Q: The target is an anti-sigma factor antagonist from unclassified Syntrophobacteraceae, or possibly one domain of it: MKINELKNDNVVILELEGRLDSSSLSDIESRLPGLIASGEQNILLDFSRLDYINSAGLRVLILAGKQLRKTGGRIVLCSMQEYIKEVFDISGFSNFFKILGSQSEALEAFR

The starting antibody Fv, numbered sequentially along each chain, is: VH: EVQLVESGGGLVQPGGSLRLSCATSGFTSEPYADSWVRQPPGKALEWLGFILGSGSKITTEYSASVKGRFSISRDNSQSILYLQMNTLRAEDSATYYCARIEASVNGFQYWGQGTSVTVSS VL: DIVMTQSPSSLAVSAGEKVTMSCKSSQSDDDDDFENKFLAWYQQKPGQSPKLLIYWISNRYSGVPDRFTGSGSGTDFTLTINGVQAEDLAVYYCKQGTLLSTFGGGTKLELK

Structure prediction before any mutation:
């Protein structure tokens, strides 16, 4: 699991690469809560290079979303491959996150 | 209407193997996943695992009770879902159902009639 | 692992009565657990496969009579049958989750 961190105006962008599962969670599990605790309120996750996600990975995202709601912040997801979006749709997670087709479209959602 | 039909159940000795089939038919316009669910005689339903409609093995997950012994696969050219059961034990004796979740409902909308498996000496 | 606890394990009522049965989640994290929002109820009549009654806590599935009502939040959920009929003789299961699912132990409904 690799994470490339960028910032565009007041939005922190995390570009995810590889797998988001029980064996690969350590970086995102510390970094995402850490960013929120440091005061970041606008977080964008880019899934374009994510190849796999399971229930453990989905839970990390739910916990981050809950933490952001306490501070009035937002999390937006983008650029999912078809089978990753399928997991979100069937699991019902699409109902709790804004999911957009591209990073540029997702950045517009923060304006 | 989506229909699911299980087959392949029977009597098997402890330590043996058995492969169940679930023939699927009907159309769906939504993302879906298929699961195996079992029910021992007189007992509650137990979810065993799922496979996505796309049929990739990397998109499966299993309950702790069967992980490592059971595997789910599918052959989309024949519209068949499989449950391979290895190292069978007496406590695996149950009726086995296949069931489908579609994205608009997020619940088991469609069920087969079940197939019976008895693990006995 | 999450445990779903149903109560009572069985009950007997007369036709026309109101029945309420309970389903509780053990919760591994927080009162607002995401997977509990997909709480569903299934009916299994003798000798038949389960059928979906309620999804998303309170939505009746297609063809389910108005006498069936689901409610609850957090970790506590109820299924109510308002005016039980003879055809409602079944075991009722709650289930939390979607792709990863956990069923409750069931509540058996009998008619007097």
């Amino acid at each position: 699991m690799k994470i490339n961190e960028l910032k565009n105006d007041n939005v922190v962008i995390l570009e995810l690469e590889g797998r988001l599962d029980s064996s690969s969670l350590s970086d995102i599990e510390s970094r995402l809560p850490g960013l929120i605790a440091s005061g970041e309120q606008n977080i964008l996750l880019d899934f374009s290079r994510l190849d796999y996600i399971n229930s453990a990975g989905l839970r990390v995202l739910i916990l981050a979303g809950k933490q952001l709601r306490k501070t009035g912040g937002r999390i937006v997801l983008c650029s999912m491959q078809e089978y990753i979006k399928e997991v979100f749709d069937i699991s019902g997670f699409s109902n709790f996150f804004k999911i957009l087709g591209s990073q540029s479209e997702a950045l517009e959602a923060f304006r | 209407e989506v229909q699911l039909v299980e087959s392949g159940g029977g009597l098997v000795q402890p330590g043996g193997s058995l492969r169940l089939s679930c023939a699927t038919s009907g159309f769906t316009s939504e993302p879906y996943a298929d699961s195996w669910v079992r029910q021992p005689p007189g007992k509650a339903l137990e979810w065993l695992g799922f496979i996505l409609g796309s049929g990739s093995k990397i998109t499966t997950e299993y309950s702790a009770s069967v992980k490592g012994r059971f595997s789910i696969s599918r052959d989309n050219s024949q519209s068949i879902l499989y449950l391979q059961m290895n190292t069978l034990r007496a406590e695996d004796s149950a009726t086995y159902y296949c069931a489908r979740i579609e994205a608009s409902v997020n619940g088991f909308q469609y069920w087969g009639q079940g197939t019976s498996v008895t693990v006995s000496s | 692992d999450i445990v779903m606890t149903q109560s009572p394990s069985s009950l007997a009522v007369s036709a026309g009565e109101k029945v309420t049965m309970s389903c509780k989640s053990s919760q591994s994290d927080d009162d607002d657990d995401f997977e509990n929002k997909f709480l569903a109820w299934y009916q299994q009549k003798p000798g038949q496969s389960p059928k979906l009654l309620i999804y998303w806590i309170s939505n009746r599935y297609s063809g389910v009579p108005d006498r069936f009502t689901g409610s609850g939040s957090g970790t506590d959920f109820t299924l109510t049958i308002n005016g039980v009929q003879a055809e409602d003789l079944a075991v009722y299961y709650c289930k939390q989750g979607t792709l990863l699912s956990t069923f409750g132990g069931g509540t058996k409904l009998e008619l007097k």

A: All structures and binding effects here come from prediction, not measurement.

Q: The first step combines heavy-chain I101T with light-chain K37N and L99F. I101 grazes target I90, K37 contacts F96, and L99 rests against I90 and S91. What happens?

A: Predicted affinity is lower. T101 and N37 keep their predecessors' contacts, but F99 trades target I90 for V87, and light-chain W56 loses F96. The ring may fit this spot less well than leucine, despite new polar contacts elsewhere with target E86 and K66.

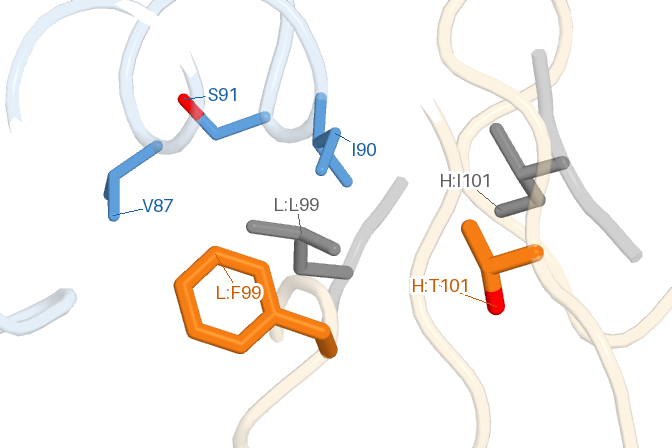
Light-chain L99F and heavy-chain I101T near target V87, I90 and S91, with old side chains gray, new ones orange and target residues blue. Only one of the repeated predictions is pictured each time, with dashes for its possible hydrogen bonds; only those that persist from model to model count as bonds in the text.

Q: What about heavy-chain I58S with light-chain F34L? I58 brushes target Y52, while F34 contacts I62 and F96.

A: Predicted affinity is essentially unchanged, and the starting design stays. S58 has no lasting contact, and L34 keeps both hydrophobic partners, suggesting that they do not require a ring.

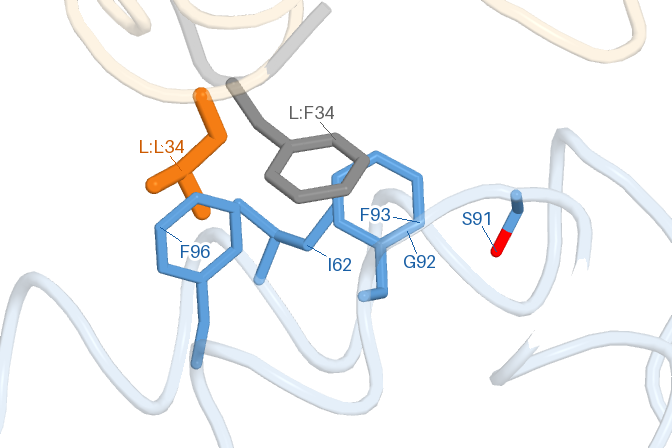
Light-chain F34L with target I62, F93 and F96.

Q: Next are heavy-chain L52V and light-chain E35D. L52 skims target Y83, V87 and I90; E35 makes no consistent contact.

A: The calculation favors this pair, which becomes the best design so far. V52 settles against target I90, D35 forms a salt bridge with R59, and heavy-chain T59 gains contact with N54. Both side chains are shorter and may fit more closely, though their contributions cannot be separated.

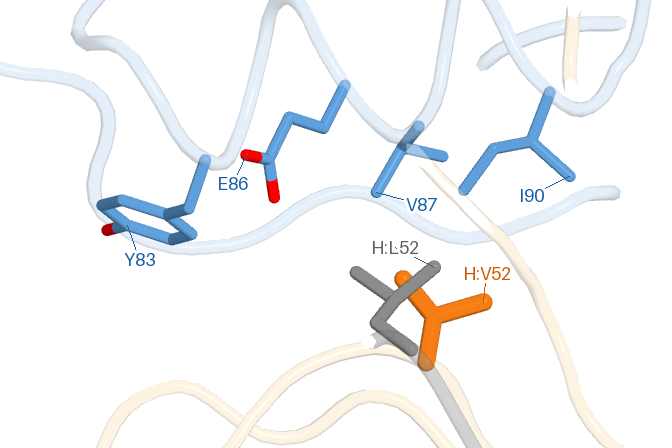
Heavy-chain L52V with target Y83, E86, V87 and I90.

Q: And heavy-chain P31T with light-chain D33T and F38L? P31 lies against target E86 and I90, D33 grazes K66, and F38 contacts G92 and F96.

A: This set is disfavored by the calculation. T31 keeps proline's partners, but T33 loses target K66, L38 only brushes S91 and F93, and light-chain L99 loses I90. Leucine probably covers less surface than the ring of F38.

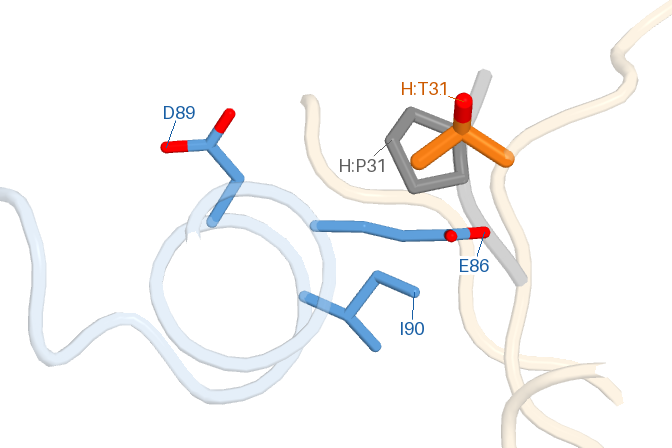
Heavy-chain P31T with target E86, D89 and I90.

Q: Consider light-chain Q27K, D35E and T98I. Q27 has no regular partner, D35 pairs with target R59, and T98 touches S91 and hydrogen-bonds to its backbone.

A: Predicted affinity falls. I98 still touches target S91 but, lacking a hydroxyl, loses the hydrogen bond. E35 drops the salt bridge, and K27 brings a positive charge near the positive R59. Any of these could contribute.

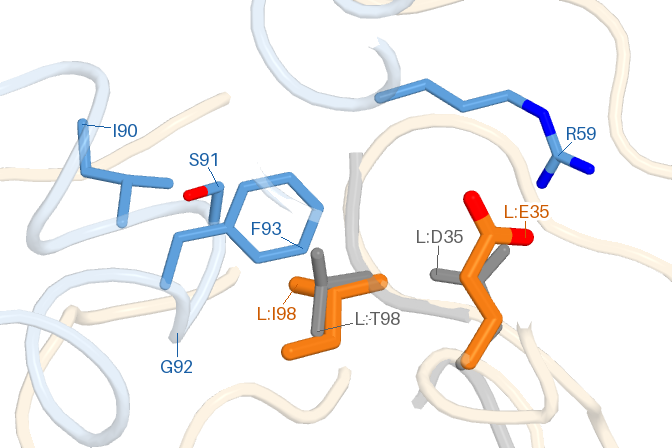
Light-chain T98I and D35E with target R59, I90 and S91.

Q: How do heavy-chain K57L and T59F fare? K57 lies along target Y83, and T59 against Y52 and N54.

A: They give lower predicted affinity. L57 retains target Y83, while F59 keeps N54 but exchanges Y52 for V87. Heavy-chain E61 also loses its packing with N54. A bulky ring may suit this target loop less well than a small polar residue.

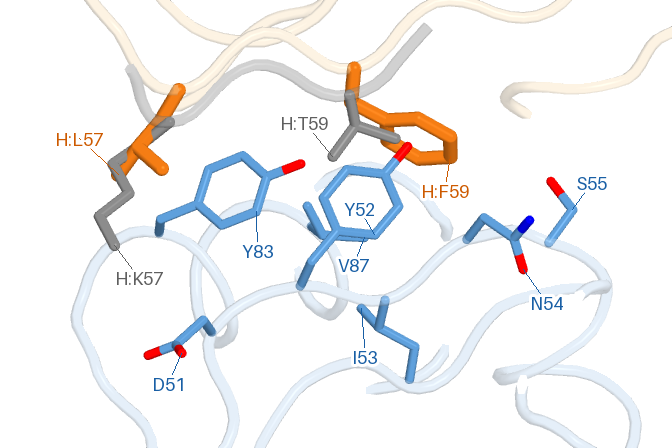
Heavy-chain T59F and K57L with target Y52, N54, Y83 and V87.

Q: Now take light-chain F34M, L99G and L100M. F34 contacts target I62, F93 and F96, L99 contacts I90 and S91, and L100 meets S55.

A: The calculation disfavors them. Both methionines keep the old contacts, and M34 adds target K66, but G99 has no side chain to cover I90 and S91. That gap is a likely cost, along with light-chain F38 losing F96 and W56 losing N95.

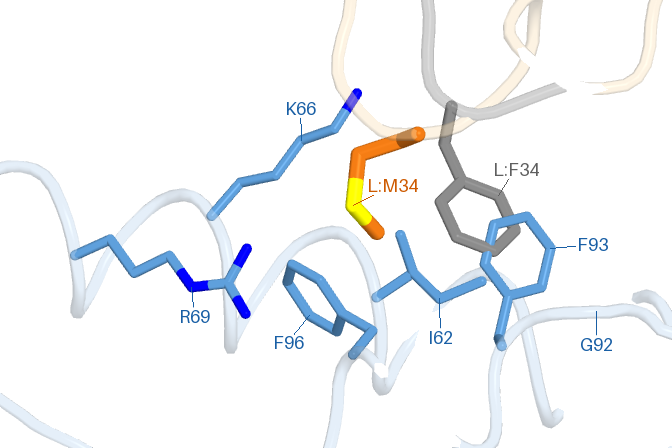
Light-chain F34M with target I62, K66, F93 and F96.

Q: What of light-chain F34H, T98F and L100I? F34 and L100 have those same partners, and T98 bonds to the backbone of target S91.

A: Predicted affinity is far lower, and the binder sits differently. F98 takes over target I62, F93 and F96, H34 loses contact, and I100 moves to I90. The hydrogen bonds from T98 to S91 and from heavy-chain E61 to the S55 backbone disappear. The large ring at 98 may force this rearrangement.

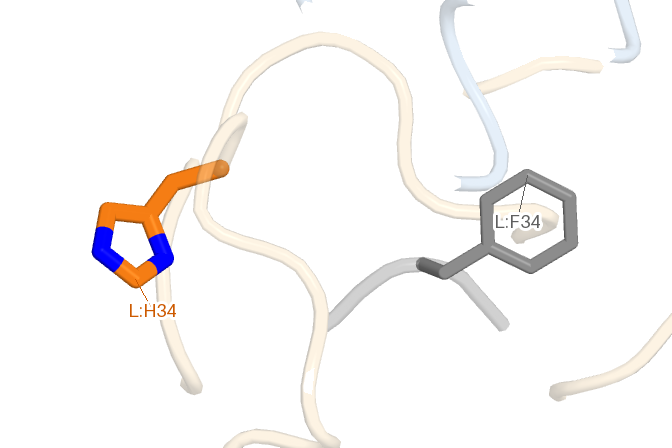
Light-chain F34H, with the old binder overlaid on the new pose and no target residue near enough to draw.

Q: The next step joins heavy-chain Y32I with light-chain W56Q and T98Y. Y32 grazes target I90, W56 contacts N95 and F96, and T98 bonds to S91.

A: It is strongly disfavored by the calculation. No reliable binding arrangement emerges, so new contacts cannot be assigned. Removing two aromatic side chains while replacing threonine with a large ring plausibly disrupts the fit.

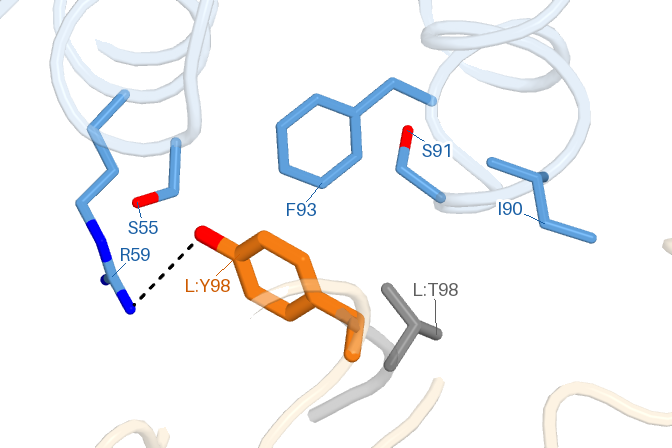
Light-chain T98Y with target S55, R59, I90, S91 and F93.

Q: What about heavy-chain S29P and I58S with light-chain D29L? S29 makes no lasting contact, I58 brushes target Y52, and D29 brushes K66.

A: Predicted affinity is higher, making this the best design so far. P29 and L29 have no consistent partners, and S58 only skims target Y52 and Y83. Heavy-chain P31, A33 and V52 gain contacts with target D89, I90 and E86, respectively. Meanwhile, heavy-chain N106 loses its bond to D89, and light-chain K37 and F38 lose F96. The benefit may be indirect, perhaps from proline stiffening its loop, but the contacts do not settle it.

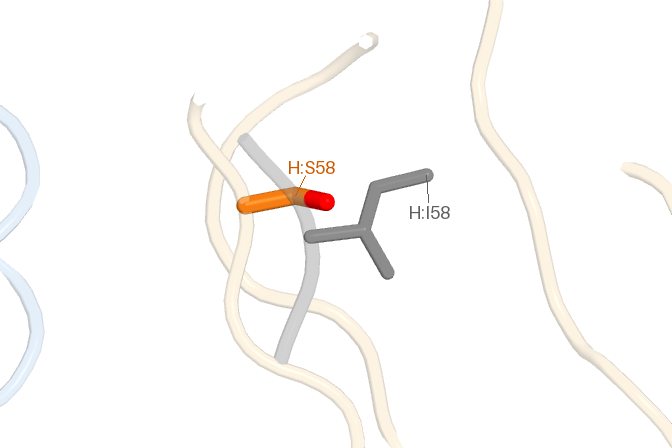
Heavy-chain I58S, with no target residue close enough to draw.

Q: From there, what do heavy-chain Y32P and A33H with light-chain D33I do? Y32 grazes target I90, A33 rests on it, and D33 forms a salt bridge with K66.

A: They lower predicted affinity. P32 touches target E86, and H33 hydrogen-bonds to E86 while keeping I90, but heavy-chain P31 loses E86, D89 and I90. Light-chain I33 touches K66 without pairing with its charge. These losses apparently outweigh the gains.

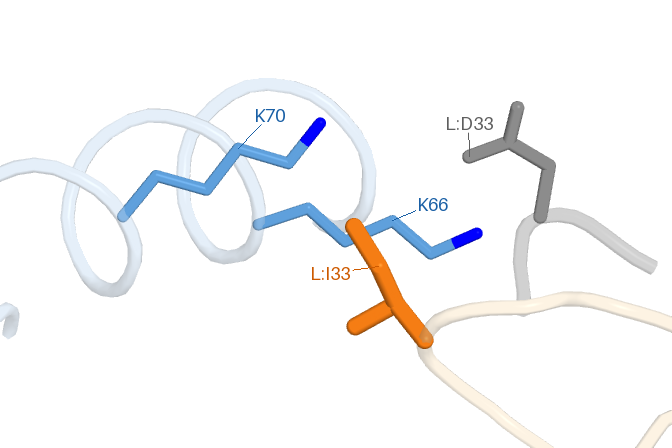
Light-chain D33I with target K66 and K70, the old binder overlaid on the new pose.

Q: And heavy-chain S58G with light-chain D35L and T98V? S58 skims target Y52 and Y83, D35 now has no regular partner, and T98 bonds to S91.

A: Predicted affinity drops sharply. G58 and L35 make no lasting contact, V98 only brushes target I90 and S91, and heavy-chain P31 loses E86. Valine resembles threonine in shape, which points to the missing hydroxyl, although the substitution is not isolated.

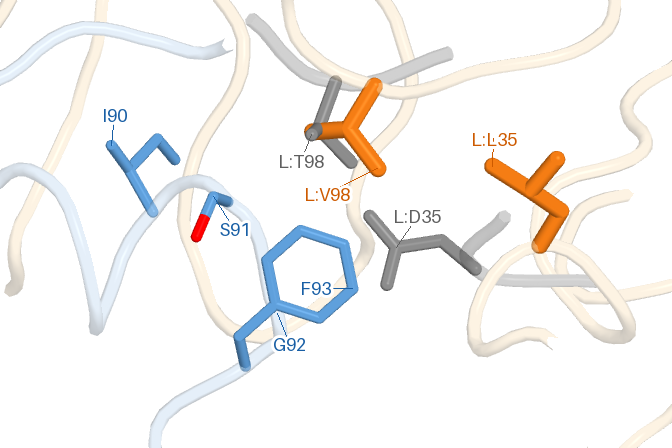
Light-chain T98V and D35L with target I90, S91, G92 and F93.

Q: Next come heavy-chain G107Q and light-chain F34L and S101N. In the best design so far, none of the old residues contacts the target consistently.

A: This combination is favored by the calculation and is carried forward. L34 reaches target F93 and F96, while Q107 and N101 have no regular partners. Heavy-chain I101 gains target I90 as P31, V52 and A103 lose it. Renewed hydrophobic contact may help, but F34L was part of an earlier neutral pair, so its value is uncertain.

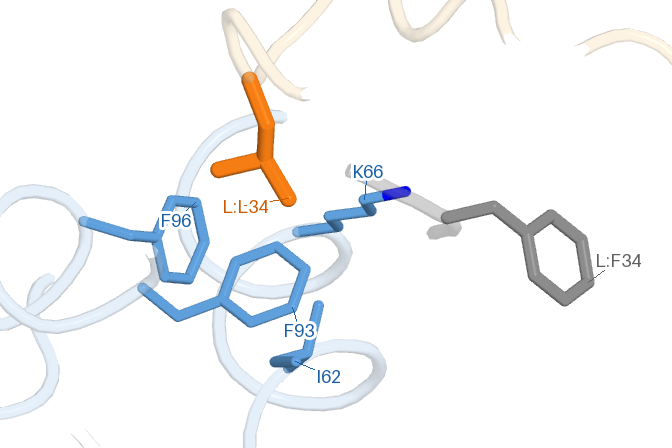
Light-chain F34L with target I62, K66, F93 and F96, the old binder overlaid on the new pose.

Q: What happens with light-chain T98M, L99N and L100I? T98 bonds to target S91, L99 covers I90 and S91, and L100 touches S55.

A: The calculation strongly disfavors them and yields no dependable complex. Losing the hydroxyl while making its hydrophobic neighbor polar probably undermines this loop's fit.

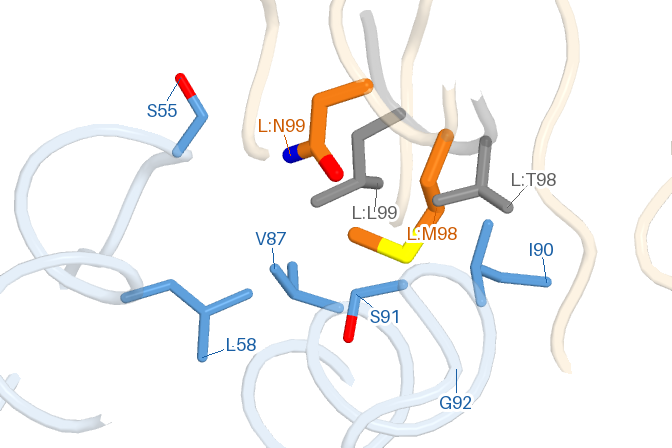
Light-chain L99N and T98M with target S55, V87, I90 and S91, the variant overlaid on the earlier design's pose.

Q: And heavy-chain P31G with light-chain D33K? P31 contacts target E86 and D89, and D33 lies against K66.

A: Predicted affinity is much lower, and the binder changes position. G31 only grazes target E86, and K33 only grazes K66. Heavy-chain T59 loses N54 and its bond to the I53 backbone, and A103 loses D89. Glycine may loosen the loop, while lysine may repel K66.

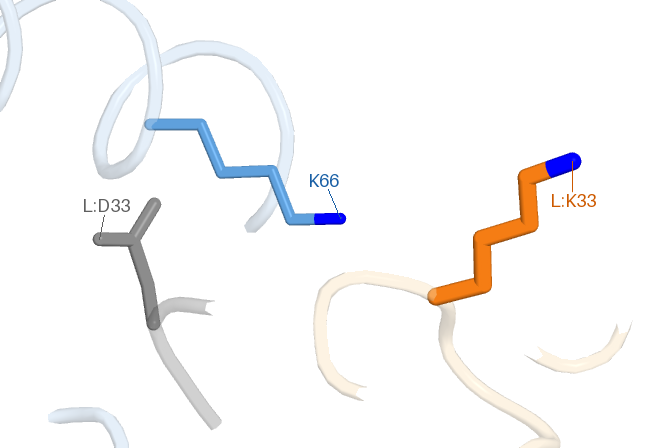
Light-chain D33K with target K66, the old binder overlaid on the new pose.

Q: Which design is best overall?

A: The one from step 13, with a confidently modelled interface and far higher predicted affinity than the start. It carries heavy-chain S29P, L52V, I58S and G107Q, and light-chain D29L, F34L, E35D and S101N: VH: EVQLVESGGGLVQPGGSLRLSCATSGFTPEPYADSWVRQPPGKALEWLGFIVGSGSKSTTEYSASVKGRFSISRDNSQSILYLQMNTLRAEDSATYYCARIEASVNQFQYWGQGTSVTVSS VL: DIVMTQSPSSLAVSAGEKVTMSCKSSQSLDDDDLDNKFLAWYQQKPGQSPKLLIYWISNRYSGVPDRFTGSGSGTDFTLTINGVQAEDLAVYYCKQGTLLNTFGGGTKLELK

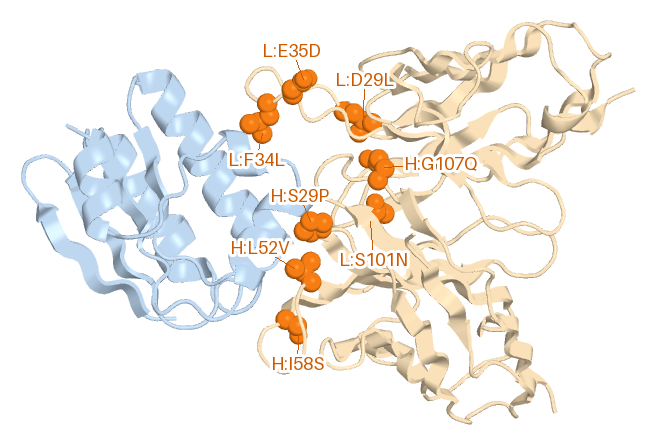
The final complex, with the target pale blue, the binder pale orange and side chains that differ from the start as orange spheres.

Q: What does this target want from a binder?

A: The predictions favor compact, nonpolar side chains against the target helix from E86 to S91: heavy-chain P31, A33, V52, I101 and A103, and light-chain L99. They also favor polar groups that bond to the target backbone: light-chain T98 to S91, and heavy-chain N106 to D89 and I90, T59 to I53, and E61 to S55. Target F93 and F96 suit a hydrophobic partner such as light-chain L34, and K66 suits nearby acids such as light-chain D31 and D33.

Since substitutions came in groups, the warnings are inferences. Every variant replacing light-chain T98, L99, L100 or D33, or heavy-chain P31, is disfavored. The predictions argue especially for keeping the threonine at light-chain 98, and against rings at light-chain 99 or heavy-chain 59 and positive charges facing target R59 or K66.